User: Here are a YdhG-like domain-containing protein from Bacteroidota and a 94-residue minibinder designed against it.

Target: MNNQVTEYIENAPIEQKEMMKIIRELIHQNVPNLIEEFKWNRPVFKTTKDFAYFQVNKNYLTLGFSMDIDKIIDPKNKLEGTGKTMRHIKLKHTTEIDRTELKTWFLAITNN

Starting design: MSKEEARKQFREMFASLSPEQKEEVKELLRALRALRRGEPYFDSLSPAKKEFVRDLLAAIEARDFRQAHFIVMAGGYDLDYDQVEAIARQFLAE

How does the binder sit?

Model: Its helices 4 and 5 lie against a patch of target strands and loops. The binder's F70 is central, touching the target's W40, V44, D50, F51, A52, Y53, S66 and M86. Binder residues E51, F52, D55, I71 and A74 gather around the target's W40, while R66, Q67 and H69 add polar contacts. All structures and outcomes here are computed, with each change judged by a predicted interface score rather than an experiment.

User: Each round changes the binder, working from the best design so far. What do E51->D, F70->S and D80->N do together?

Model: They are predicted to diminish binding sharply, and no reliable pose emerges. Serine removes the central ring, and aspartate shortens the side chain that reached the target's K39 and W40. The loop residue D80 only grazed the target's T82, making it a less likely culprit, though the effects cannot be separated.

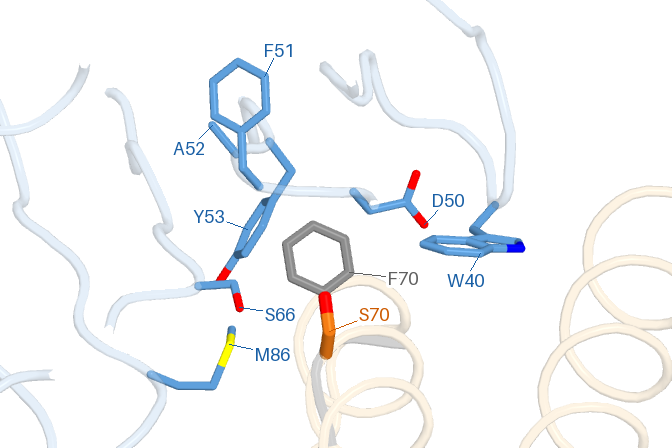
F70->S laid onto the earlier pose near the target's W40, Y53 and M86, with the old side chain gray, the new one orange and target residues blue. Only one of the repeated predictions is pictured each time, with dashes for its possible hydrogen bonds; the text follows the consensus of the predictions, so the two can differ.

User: What about F70->W alone?

Model: It is expected to reduce affinity greatly. The binder no longer docks convincingly. Tryptophan is still aromatic, but its double ring is probably too bulky for the space phenylalanine fills among the target's W40, V44, Y53 and M86.

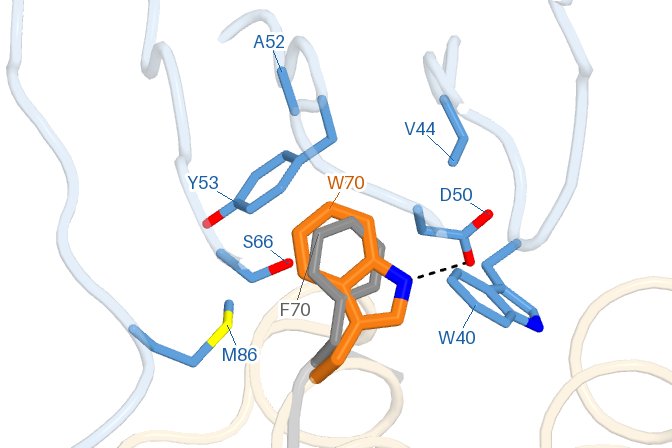
F70->W among the target's W40, V44, Y53 and M86.

User: And A74->V, a turn further along helix 5?

Model: That is inferior by the score. Valine still packs against the target's W40 and Y53 and adds packing on R42, but the backbone hydrogen bond to R42 disappears. The branched side chain may hold the helix too far away.

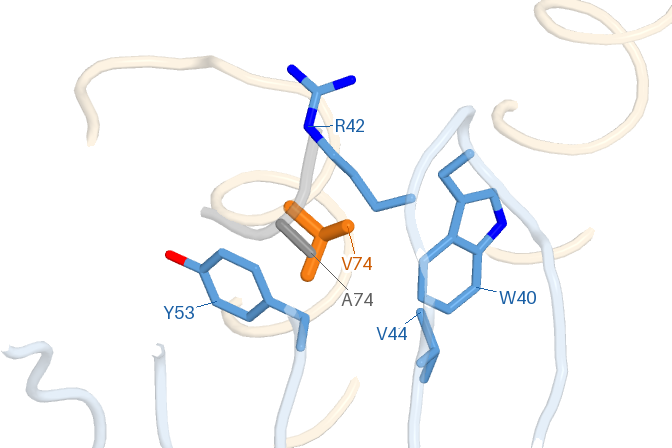
A74->V beside the target's W40, R42 and Y53.

User: How do F52->V, F70->A and A74->Y fare?

Model: The set is predicted to be very harmful, with no dependable binding mode. It removes two rings that touched the target's W40 and puts a large one where alanine fitted closely. Cavities and crowding could both contribute.

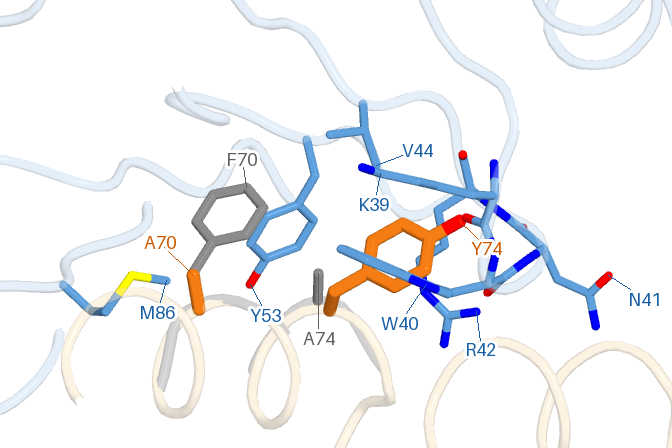
F70->A and A74->Y laid onto the earlier pose near the target's W40, R42 and Y53.

User: What happens with E51->I, F52->L and R66->T?

Model: They are far inferior by the score, and the placement becomes uncertain. Isoleucine cannot make E51's hydrogen bond to the target's W40 backbone, leucine offers W40 less surface, and threonine cannot form R66's salt bridge with the target's D68. No single loss can be blamed.

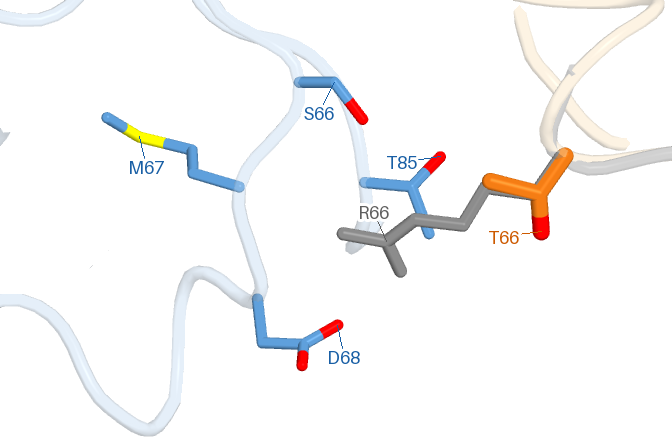
R66->T laid onto the earlier pose near the target's S66, D68 and T85.

User: And R66->D by itself?

Model: It is predicted to boost binding, so it becomes the best design so far. Arginine hydrogen-bonded to the target's S66, paired with D68 and packed on T85, whereas aspartate just brushes K84 and T85. The binder's Y81 gains packing on the target's K84, but the E51 and A74 hydrogen bonds are lost. A negative charge near that lysine might help, though the contacts do not really explain the gain.

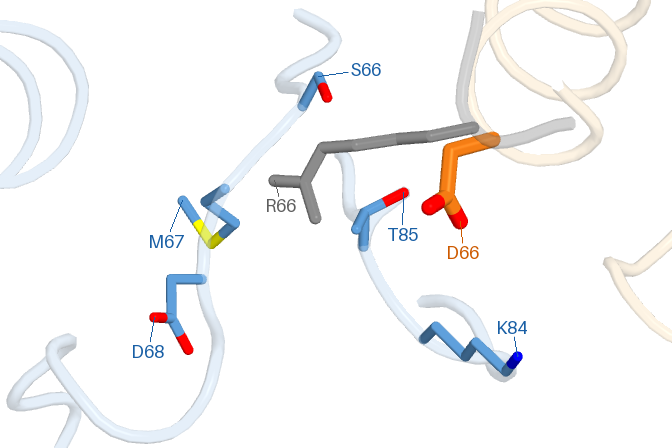
R66->D near the target's S66, D68, K84 and T85.

User: What does F14->W do in helix 1?

Model: It is predicted to be harmless, scoring about the same. Neither ring makes lasting contact with the target, which fits the lack of effect. The change is not kept.

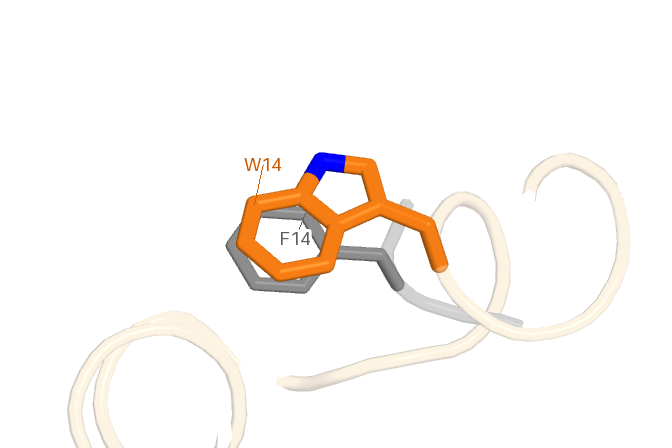
F14->W, with no target residue close enough to draw.

User: How about D66->R, H69->N and Q83->E?

Model: Together they are expected to reduce affinity, so the D66 design stays. Arginine regains the target's D68 and T85, while asparagine trades histidine's packing on M86 for a hydrogen bond to T85. The binder's E51 and A74 hydrogen bonds return, and its Y81 packs on the target's T85. Binder position 83, in helix 6, has no steady contact either way. These mostly favorable-looking contacts leave the drop unexplained.

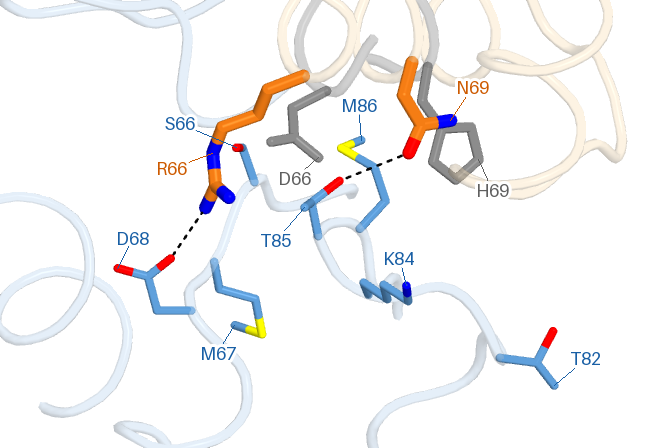
D66->R and H69->N near the target's D68, T85 and M86.

User: What about E51->K in helix 4?

Model: It is predicted to diminish binding severely, leaving no trustworthy pose. Glutamate lay against the target's K39, so lysine would put two positive charges together. Repulsion is plausible, as is simply losing the acidic group.

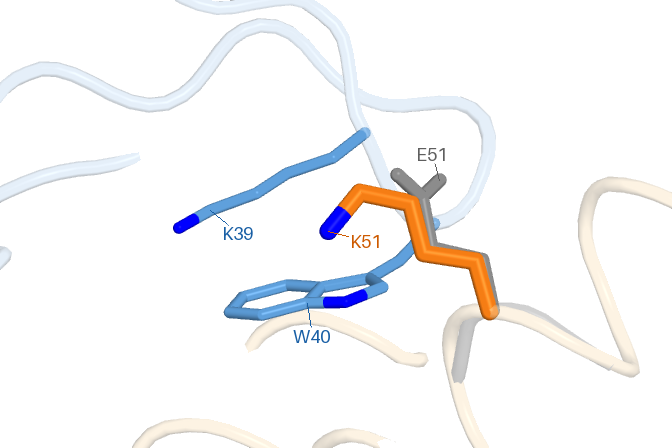
E51->K laid onto the earlier pose beside the target's K39 and W40.

User: And E51->T, D66->K and F70->K?

Model: That combination is far inferior by the score, and the binder finds no settled position. It removes the acid beside the target's K39, brings a positive charge near the target's K84, and puts another in the largely hydrophobic site of the central ring. Any of these could matter.

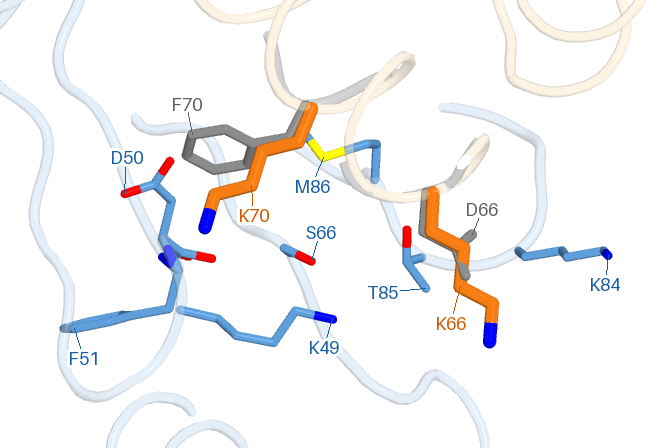
F70->K and D66->K laid onto the earlier pose near the target's D50, F51, K84 and M86.

User: What does E51->F do?

Model: It is predicted to be highly harmful, with no credible complex. A ring could in principle pack along the target's K39, but it apparently cannot replace glutamate's negative charge and capacity for hydrogen bonding.

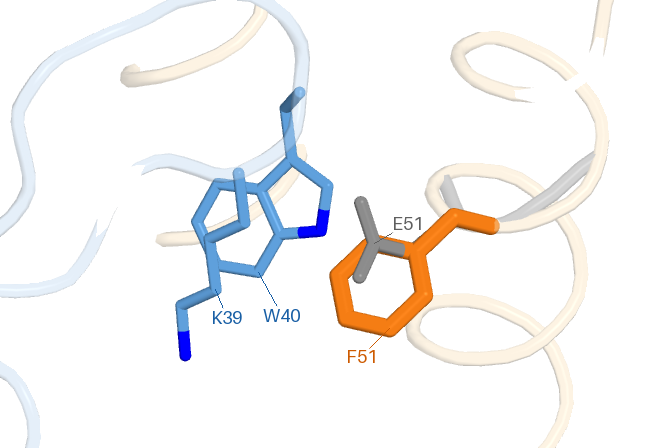
E51->F laid onto the earlier pose beside the target's K39 and W40.

User: How do Q67->Y, H69->I and I71->F fare in helix 5?

Model: They are expected to reduce affinity greatly, and the docking becomes unreliable. The original residues hydrogen-bonded to the target's D50, packed on M86 and packed on W40, respectively. Two new rings might crowd this face of the helix, but no change is isolated.

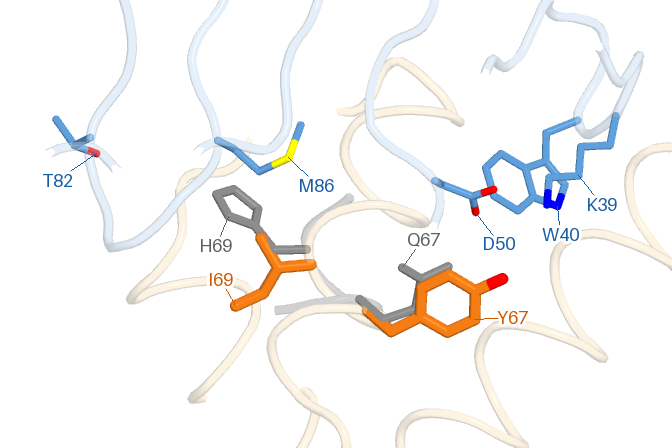
Q67->Y and H69->I laid onto the earlier pose near the target's D50, T82 and M86.

User: And E51->L?

Model: Leucine is far inferior by the score, again without a well-defined pose. It is fairly close to glutamate in size, which suggests that the contact with the target's K39 needs more than filled space.

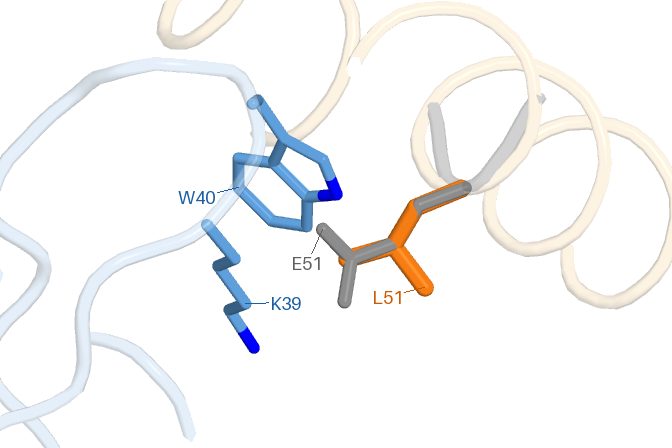
E51->L laid onto the earlier pose beside the target's K39 and W40.

User: What about A31->M, D66->R and H69->N?

Model: They are expected to enhance affinity, and all three carry forward into the new best design so far. R66 again engages the target's S66, D68 and T85. N69 hydrogen-bonds to T85 while keeping the packing on M86. The binder's E51 and A74 recover their hydrogen bonds, and E51 also packs on the target's W40.

The same changes at 66 and 69 lost ground when accompanied by Q83->E, so the third change seems to matter. Yet binder position 31, in helix 2, has no steady target contact with either residue. Methionine might stabilize the fold, or E83 might have been a liability, and the contacts cannot say which.

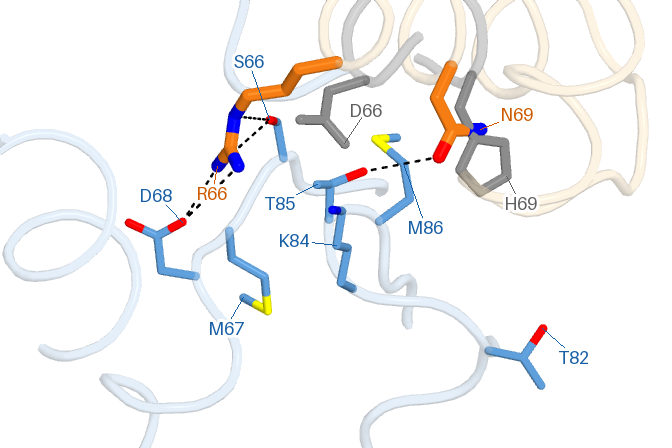
D66->R and H69->N near the target's S66, D68, T85 and M86.

User: What happens with A48->F, R66->M and F70->L?

Model: They are predicted to diminish binding drastically, and no convincing arrangement remains. Methionine forfeits the salt bridge to the target's D68, and leucine lacks the central ring's broad, flat surface. Phenylalanine adds bulk in helix 4, where alanine only skimmed the target's W40 and N41. Their separate costs are unknown.

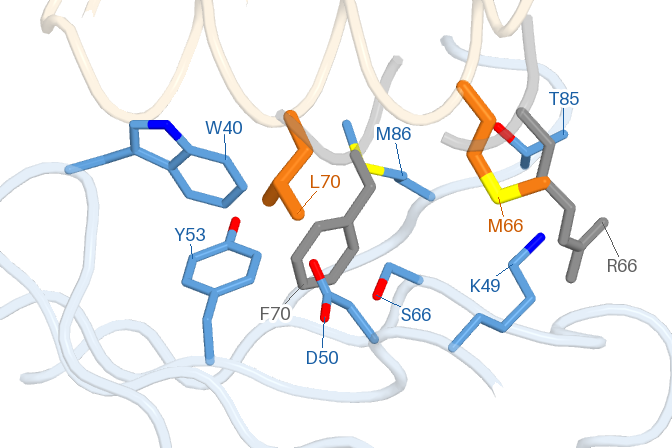
F70->L and R66->M near the target's W40, Y53, S66 and M86.

User: And E51->I, F70->W and I71->V?

Model: The trio is predicted to be very harmful, with the binder's placement in doubt. F70->W was already damaging alone in the starting design. Here the glutamate's hydrogen bond to the target's W40 is also removed, and valine trims a side chain that packed on that tryptophan.

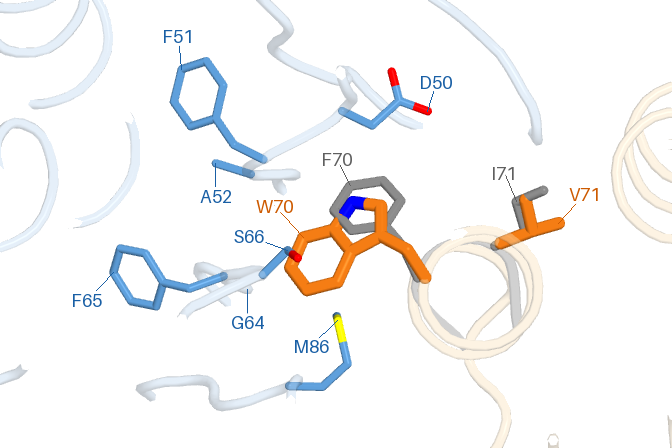
F70->W and I71->V laid onto the earlier pose near the target's F51, A52, S66 and M86.

User: What does E51->Q do?

Model: It is expected to reduce affinity sharply, yielding no reliable pose. Glutamine keeps nearly the same shape and can still hydrogen-bond, so the negative charge beside the target's K39 looks important. That fits the lysine, phenylalanine and leucine results, although the modelled contact with K39 is packing rather than a salt bridge.

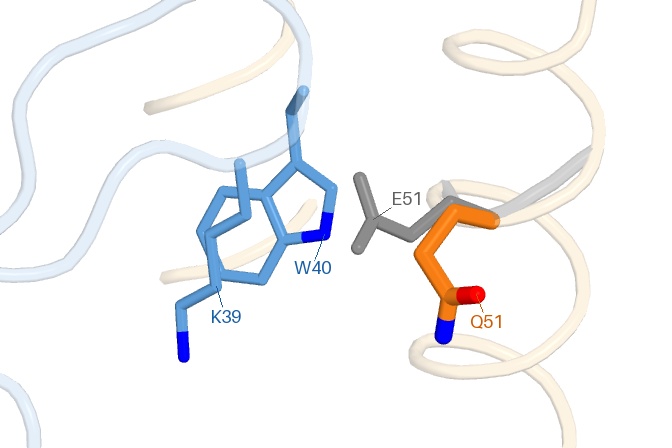
E51->Q laid onto the earlier pose beside the target's K39 and W40.

User: How about F52->Q, Q67->D and A74->R?

Model: They are far inferior by the score, with no dependable docking. Glutamine removes a ring from the target's W40, aspartate faces the like-charged D50, and arginine brings bulk and positive charge beside R42. Each is a plausible cost, but none is tested alone.

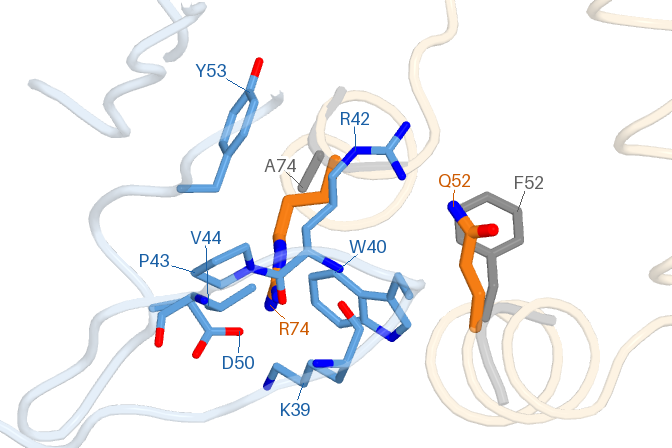
A74->R and F52->Q laid onto the earlier pose near the target's W40, R42 and Y53.

User: Which design is best overall?

Model: The one from round 14, which is far superior to the start by the score and has a confidently predicted interface. With R66 restored, its only net changes are A31->M and H69->N. It keeps the starting contacts and adds others, including the binder's D80 against the target's T82 and G83, and its Y81 against K84 and T85.

Final design: MSKEEARKQFREMFASLSPEQKEEVKELLRMLRALRRGEPYFDSLSPAKKEFVRDLLAAIEARDFRQANFIVMAGGYDLDYDQVEAIARQFLAE

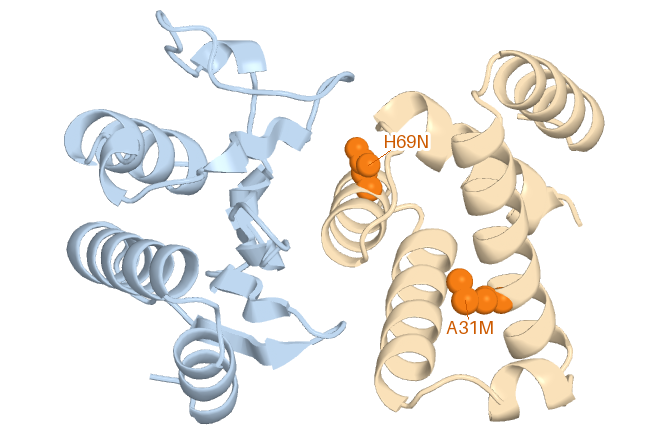
The whole final complex, with the target pale blue, the binder pale orange and the side chains that differ from the start as orange spheres.

User: So what does this target want from a binder?

Model: The predictions favor phenylalanine at binder position 70, filling the site lined by the target's W40, V44, Y53 and M86, and glutamate at 51 beside the target's K39 and W40. Every variant altering either lost heavily, though many carried other changes. They also favor a small alanine at 74, whose backbone can reach the target's R42. The binder's F52, D55 and I71 complete the setting for W40, Q67 bonds to the target's D50, and M73 packs on M86, but none was tested individually.

The edge near the target's T85 appears more adaptable. Aspartate at binder position 66 beat arginine in the starting design, yet the best combination has R66 paired with the target's D68, a compact polar N69, and M31 away from the interface. The predictions argue against a neutral or positive residue at 51, resizing the ring at 70, and adding bulk at 74.